# Designing a minibinder for a Microbacteriaceae SRPBCC domain-containing protein

Target sequence: MRLTFSASRTLPASAERVWQLLTEPEQFAVWFGTDQVAVPLDELEMDVRPGGKMRATMRLPGGGEIRWRGVYVEVRAPEFLSMGLSDQPDDDLGVPIEFSLDTVVGGTRLTIVQDRGGFSDEQVERTIAGYGSFLETMDRMLASG

Starting binder: MEFDDAPIDFDKKGGDKEAYKDILRAFEELAKGNEPRREAVKAILEAADSDDWSAEELRKLLSLLFFFFQLNKPRQ

Predicted complex (target, then binder):
Amino acid sequence: MRLTFSASRTLPASAERVWQLLTEPEQFAVWFGTDQVAVPLDELEMDVRPGGKMRATMRLPGGGEIRWRGVYVEVRAPEFLSMGLSDQPDDDLGVPIEFSLDTVVGGTRLTIVQDRGGFSDEQVERTIAGYGSFLETMDRMLASG
Amino acid sequence: MEFDDAPIDFDKKGGDKEAYKDILRAFEELAKGNEPRREAVKAILEAADSDDWSAEELRKLLSLLFFFFQLNKPRQ
Repeated sequence: MRLTFSASRTLPASAERVWQLLTEPEQFAVWFGTDQVAVPLDELEMDVRPGGKMRATMRLPGGGEIRWRGVYVEVRAPEFLSMGLSDQPDDDLGVPIEFSLDTVVGGTRLTIVQDRGGFSDEQVERTIAGYGSFLETMDRMLASG
Repeated sequence: MEFDDAPIDFDKKGGDKEAYKDILRAFEELAKGNEPRREAVKAILEAADSDDWSAEELRKLLSLLFFFFQLNKPRQ
């Protein structure tokens, strides 16, 4: 069994609504950059099906860009989504990142799971905090709307 | 300067702007082999020389960059 780590948050919405945040480009673009990084819709492609491809651009403060490529691996609406994701020039997308949606009292618990690889404890902690920022942005999106 | 030798923990609030710029210079070296990452870090360093950027704004961006660079982990 591979070592993994996770971040989770209970979001105040149905699993179907949370699924839209993960799979609809206009919603994905808002949380994938948090409130600090632009994710322009005209450079965002999401073919959300097994084997479907994803592309996204993050435009950073200062003018730099990160260009993401991805492949969806498992897509089981509205409960589970996994995808490989990379900004590296090679074709190795790594172990897929997994998104699980569980209906609970108060809404939907979204859990994001990543393979630990060779990460130190510090890398794990910082990555969990980063996923926490994605989850917090999703929560704000749902509260405002 | 290497990333492990950075003098200030970029997660701590109240850090000083020059220390965060030193961590960014280390990130630029660690991004070797990924030119878009290296160019992005360099662009942030140049923008941060402006007096318009606070130390807290730079710290937040460092935390995000570290996170984004972890989304693509190597195979085991």

All structures and binding changes here are computed, not measured, and reflect how a structure prediction model rates each variant's interface.

## Round 1: F10M/L64R

Binder F10 lies against target R126, and binder L64 against target Q36. What follows if they become methionine and arginine?

Predicted affinity falls sharply, and the model cannot place the binder with confidence. A long, charged arginine may not fit the leucine's site, though either substitution could be responsible. The starting design remains the reference.

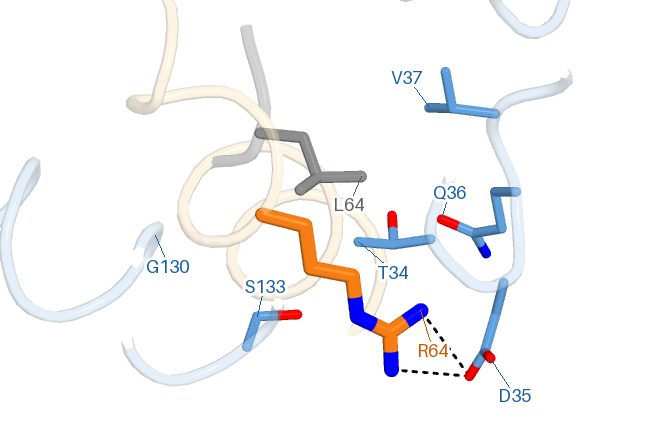
L64R near target T34, Q36 and V37, with the old side chain gray, the new one orange and target residues blue. Throughout, dashed lines are the polar contacts of just the one model drawn; the text follows the consensus of the predictions, so the two can differ.

## Round 2: P36Q/S63E

Binder P36 grazes target E65, while binder S63 has no lasting partner. How do glutamine and glutamate compare?

The pair is predicted to improve binding and becomes the reference. The glutamine rests on target I66 and R67 and hydrogen-bonds to the backbone of target R67 and D87. The glutamate forms a salt bridge with target R126, which binder F10 leaves. Both longer side chains reach new polar partners, so either may explain the gain.

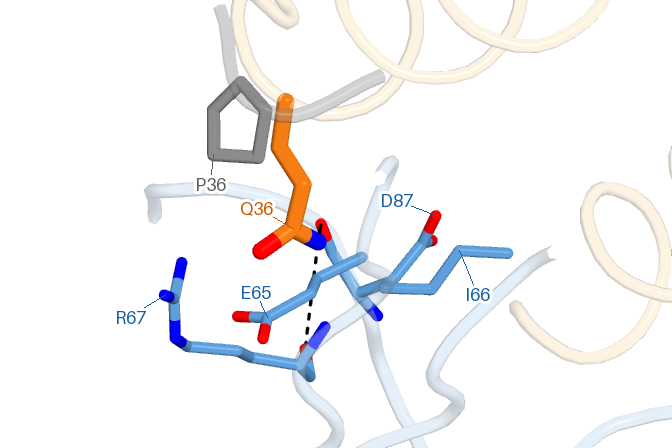
P36Q beside target E65, I66, R67 and D87.

## Round 3: A43F/F69L/R75L

Binder A43 touches target G62, binder F69 meets target I66, and binder R75 pairs with target D90. What comes of making all three phenylalanine or leucine?

This variant ranks worse than the reference. The phenylalanine lies on target G63 and G64, and binder L69 keeps the contact with target I66. The salt bridge goes, and binder F68 loses target I66. The contacts single out no cause.

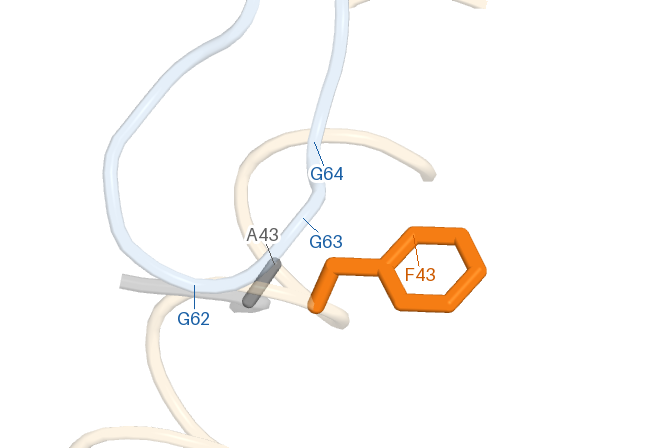
A43F against target G62, G63 and G64.

## Round 4: N34D/E63Q/L64P

Binder N34 hydrogen-bonds to target Q88 and the D87 backbone. Binder E63 pairs with target R126, and binder L64 touches target T34 and Q36. How do aspartate, glutamine and proline fare?

They are expected to reduce affinity greatly, and no reliable pose emerges. Each is suspect: aspartate brings negative charge near target D87, glutamine cannot form the salt bridge, and proline may disrupt the binder's fourth helix.

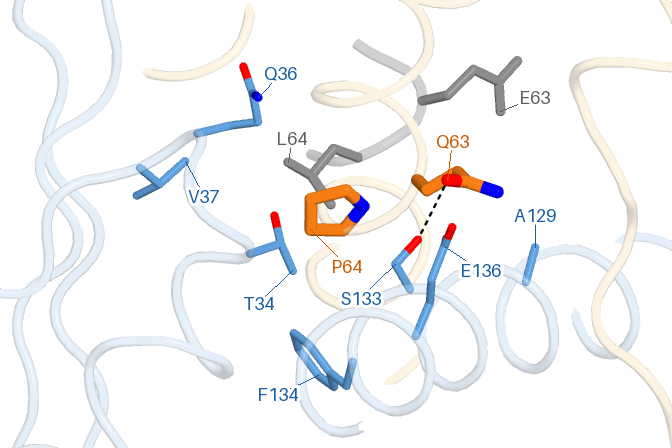
L64P and E63Q near target T34, Q36, V37 and S133.

## Round 5: L61K/F67E/F68R

Binder L61 contacts target P61. Binder F67 covers target T127, G130, Y131 and F134, and binder F68 sits among target V37, M58, I66, W68 and F134. What happens when all three become charged?

The change is predicted to impair binding severely, leaving the binder's placement uncertain. These target surfaces are largely nonpolar, so burying charges there probably costs hydration with little in return.

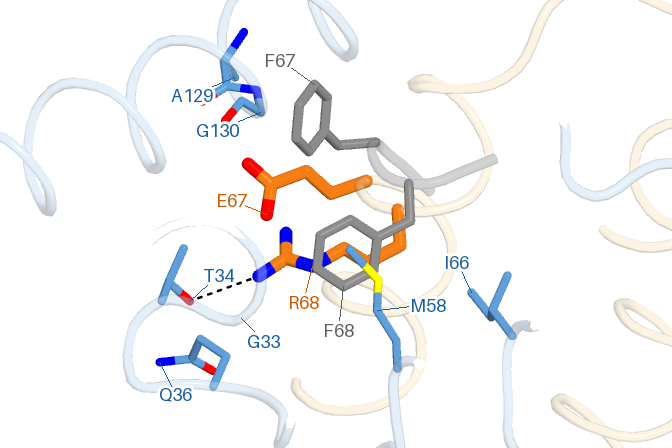
F68R and F67E with target M58, I66 and G130.

## Round 6: F69A/L71R

Binder F69 rests on target I66, and binder L71 nestles among target W68, L85, Y131 and F134. What do alanine and arginine do here?

Predicted affinity falls and the binder shifts. The arginine hydrogen-bonds to the backbone of target L85 and touches target S86 and I97, but abandons the aromatic residues. The alanine only skims target F119. One polar bond probably cannot repay the lost nonpolar packing.

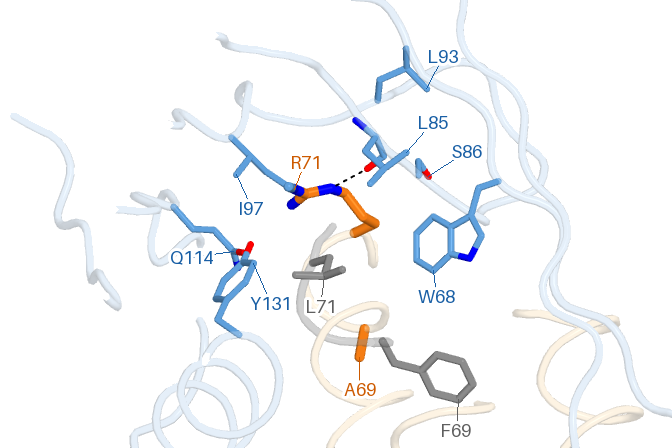
L71R and F69A near target W68, L85, S86 and I97, with the old binder overlaid on the new pose.

## Round 7: R37L/L64I/L65V

Binder R37 forms a salt bridge with target D87. Binder L64 meets target T34 and Q36, and binder L65 brushes target L60 and I66. How does a set of branched nonpolar replacements rank?

It ranks far worse. The isoleucine reaches target Q36 and V37, but the new leucine and valine make only glancing contact. The salt bridge disappears along with binder N34's hydrogen bonds, suggesting that the arginine supports a wider polar network. Isoleucine and valine also suit helices less well than leucine.

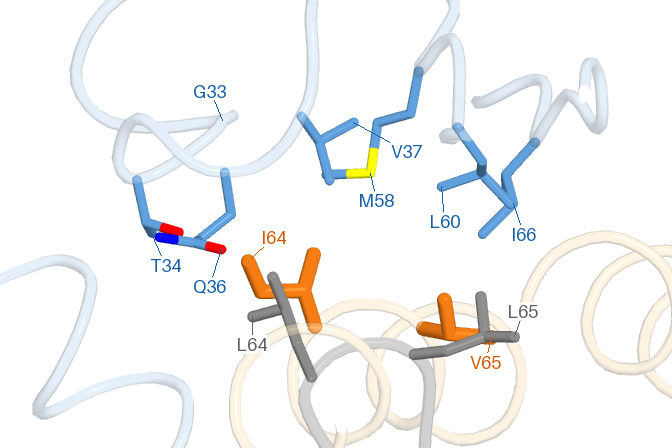
L64I and L65V near target Q36, V37, L60 and I66.

## Round 8: L64N/Q70L/N72S

Binder L64 lies on target T34 and Q36, and binder N72 on target S86. Binder Q70 touches target F119 and T127 and hydrogen-bonds to target Q123 and, through its backbone, Q114. What is the effect of this reshuffling of polarity?

Predicted affinity is essentially unchanged, so the reference stays. The asparagine hydrogen-bonds to target Q36 and the serine to target S86. The leucine keeps the backbone bond and leans on target F119 and Q123. Gains may offset losses, but binder position 64 apparently need not be hydrophobic.

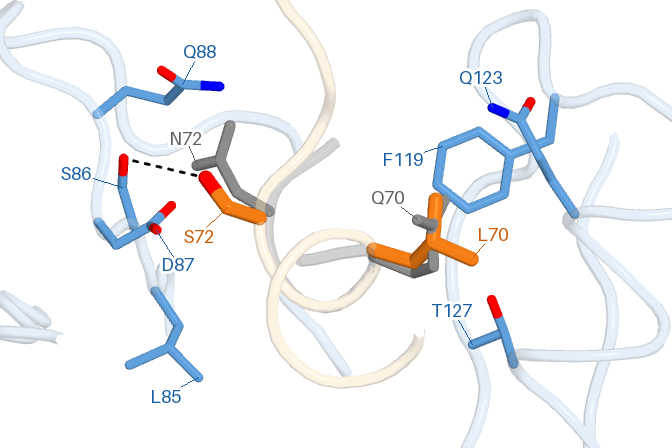
Q70L and N72S with target S86, F119, Q123 and T127.

## Round 9: A40Y/L64F

Binder A40 lightly touches target L60, G64 and E65, while binder L64 contacts target T34 and Q36. What if both become aromatic?

Expected affinity drops steeply, with no dependable pose. One or both rings may be too large. Limited room at binder position 64 would fit both the arginine result and the tolerance of asparagine.

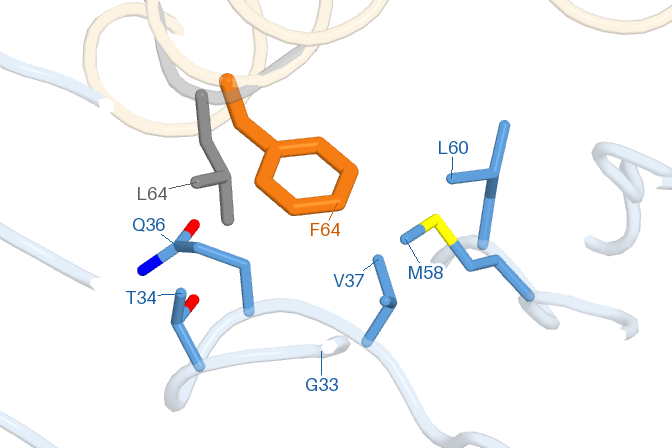
L64F beside target T34, Q36, V37 and M58.

## Round 10: F68W/F69R/R75Q

Binder F68 occupies the hollow lined by target V37, M58, I66, W68 and F134. Binder F69 touches target I66, and binder R75 pairs with target D90. How do tryptophan, arginine and glutamine perform?

Together they are predicted to impair binding greatly, and the pose moves. The tryptophan retains only target W68, the arginine grazes the region around target G94, and the glutamine has no stable partner. The larger ring may unseat the helix, although its effect is not isolated.

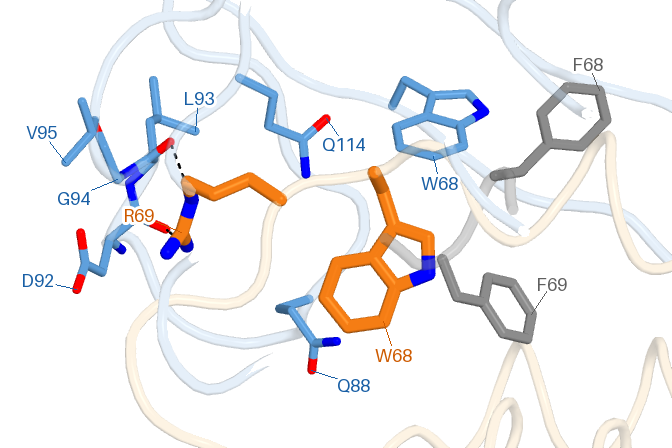
F68W and F69R near target W68, G94 and Q114, with the old binder overlaid on the new pose.

## Round 11: R37F/L61M/L71F

Binder R37 pairs with target D87, binder L61 touches target P61, and binder L71 contacts target W68, L85, Y131 and F134. What results from two phenylalanines and a methionine?

The design ranks much worse and sits differently. The methionine adds target Q36 and V37, and binder F37 finds target I66, but the salt bridge and binder N34's hydrogen bonds vanish. Binder F71 trades target Y131 and F134 for I97. Extra nonpolar surface seems a poor substitute for the original fit.

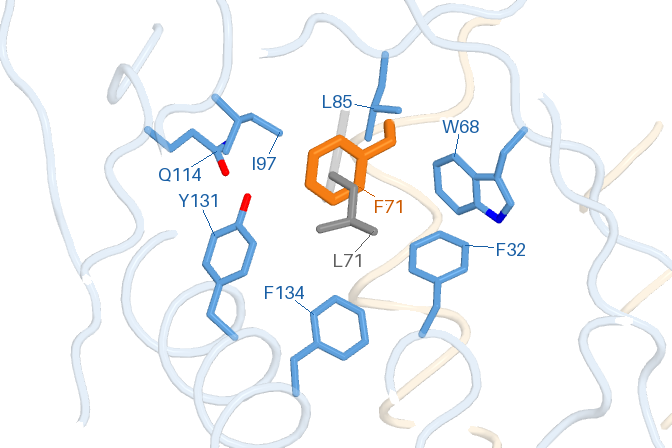
L71F among target W68, L85, I97, Y131 and F134.

## Round 12: A47D/L71Y/N72H

Binder A47 is just within reach of target G62, binder L71 fills its nonpolar pocket, and binder N72 meets target S86. Where do aspartate, tyrosine and histidine leave the design?

They are expected to reduce affinity. The aspartate settles against target G62, but neither ring holds a lasting contact, and binder Q70 loses its hydrogen bonds. Considering arginine and phenylalanine too, the pocket seems to suit leucine better than anything larger.

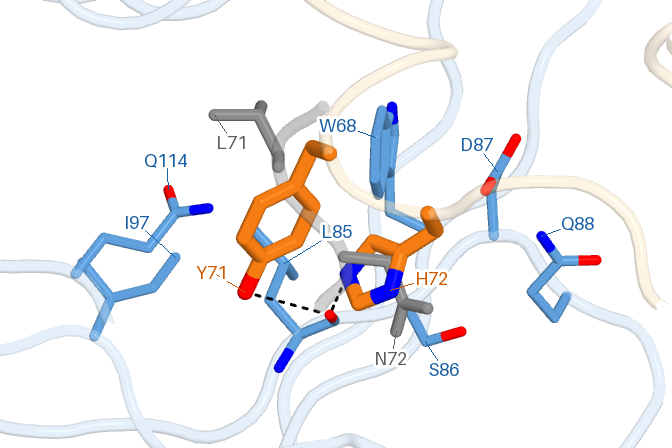
L71Y and N72H near target W68, L85, S86 and D87.

## Round 13: R37H/I44M/F68W

Binder R37 pairs with target D87, binder I44 skims target L60 and P61, and binder F68 fills the hollow beside target M58. What does this combination do?

Predicted affinity falls a long way. Histidine offers target D87 a hydrogen bond in place of the salt bridge, and methionine remains peripheral. Tryptophan keeps target M58, I66 and W68 but misses V37 and F134, while binder Q70's hydrogen bonds break. Weaker charge pairing and an oversized ring may both contribute.

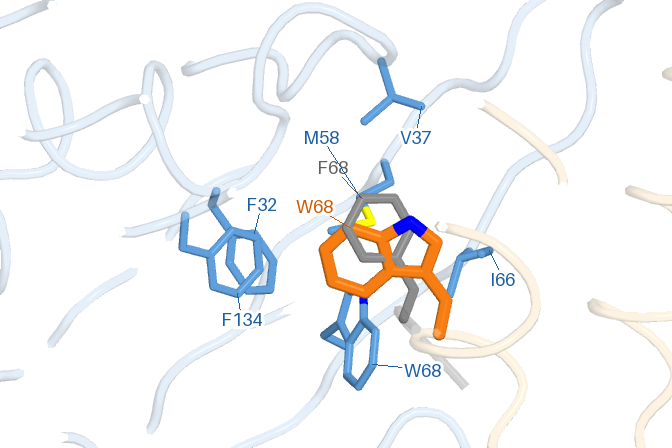
F68W among target V37, M58, I66, W68 and F134.

## Round 14: P7I/N72S/R75N

Binder P7 has no regular partner, binder N72 touches target S86, and binder R75 pairs with target D90. How do isoleucine, serine and asparagine compare?

They are expected to enhance affinity, and this design becomes the reference. The serine stays on target S86 and hydrogen-bonds to the side chain and backbone of target D87. The other two make little contact, but binder F3 and D4 now engage target R126 and E122, and binder K73 pairs with target D90. Removing proline may let the first helix settle. Serine also appeared in the neutral round 8, so it cannot take sole credit.

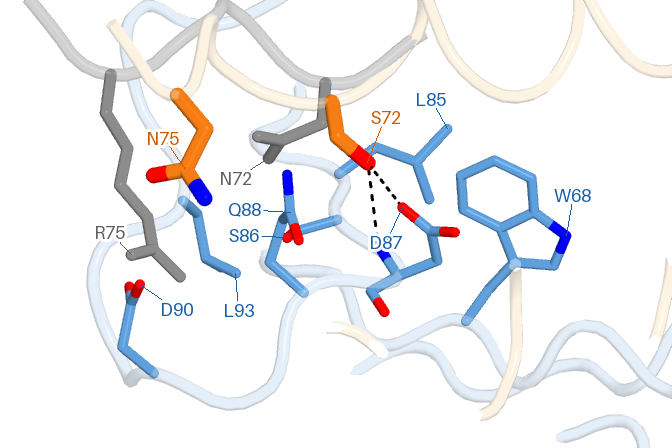
N72S and R75N near target S86, D87, Q88 and D90.

## Round 15: F10Q/K73D/P74A

Binder F10 makes no sustained contact. Binder K73 pairs with target D90 and touches target D92 and G94, while binder P74 rests on target F119. What follows with glutamine, aspartate and alanine?

This variant ranks far below the reference. The glutamine stays unengaged, the alanine touches target Q114 and F119, and the aspartate hydrogen-bonds to target Q88 without a salt bridge. Reversing the charge beside an acidic target loop is a likely cause, though the binder's N-terminal contacts also rearrange.

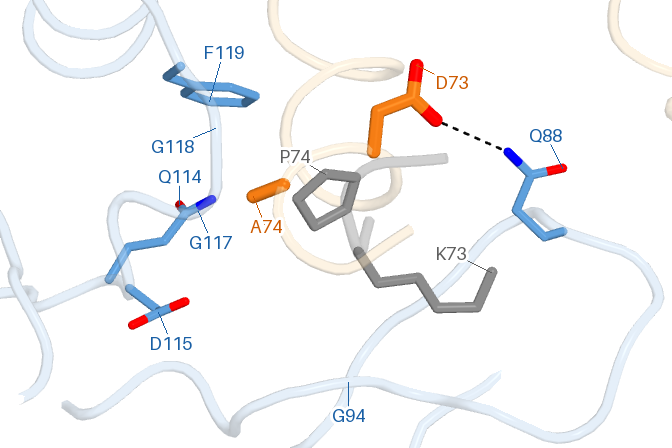
K73D and P74A near target Q88, G94, Q114 and F119.

## Round 16: D4A/D11N/E39R

Binder D4 forms a salt bridge with target R126 and a backbone hydrogen bond to the like-charged target E122. Binder D11 and E39 lack steady partners. What happens when all three acids are replaced?

The substitutions are predicted to impair binding, so the reference stands. The alanine touches target Q123, the asparagine hydrogen-bonds to target R126, and the arginine finds no partner. Losing the salt bridge and binder F3's contact with target R126 probably outweighs the new bond.

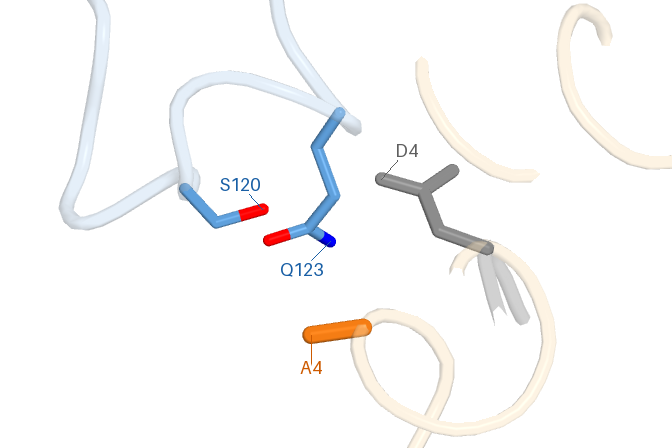
D4A near target S120 and Q123, with the old binder overlaid on the new pose.

## What this target wants from a binder

The best design comes from round 14 and carries P7I/P36Q/S63E/N72S/R75N. It ranks far better than the start, with a confidently predicted interface.

Final binder: MEFDDAIIDFDKKGGDKEAYKDILRAFEELAKGNEQRREAVKAILEAADSDDWSAEELRKLLELLFFFFQLSKPNQ

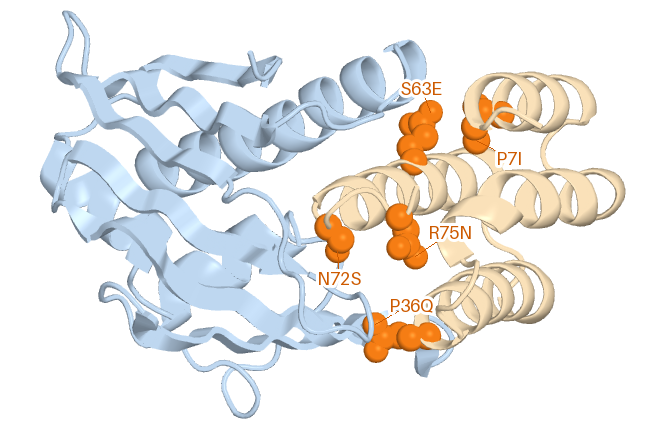
The final complex, with the target pale blue, the binder pale orange and side chains that differ from the start as orange spheres.

The predictions favor a nonpolar core on the binder's fourth helix: phenylalanine at 67 against target Y131 and F134, phenylalanine at 68 beside target M58 and I66, and leucine at 71 against target W68 and L85. Binder position 64 accommodates leucine or asparagine.

Around that core, they favor complementary polar groups. Binder D4 and E63 pair with target R126, while binder R37 and K73 meet target D87 and D90. Binder N34 and S72 add hydrogen bonds around target D87, and binder Q36 lies along the strand carrying target I66.

The predictions disfavor charges in the core, larger side chains at binder positions 68 and 71, bulk or proline at 64, replacing binder R37, and an acid at binder position 73. Because every round combines substitutions, each of these preferences is an inference.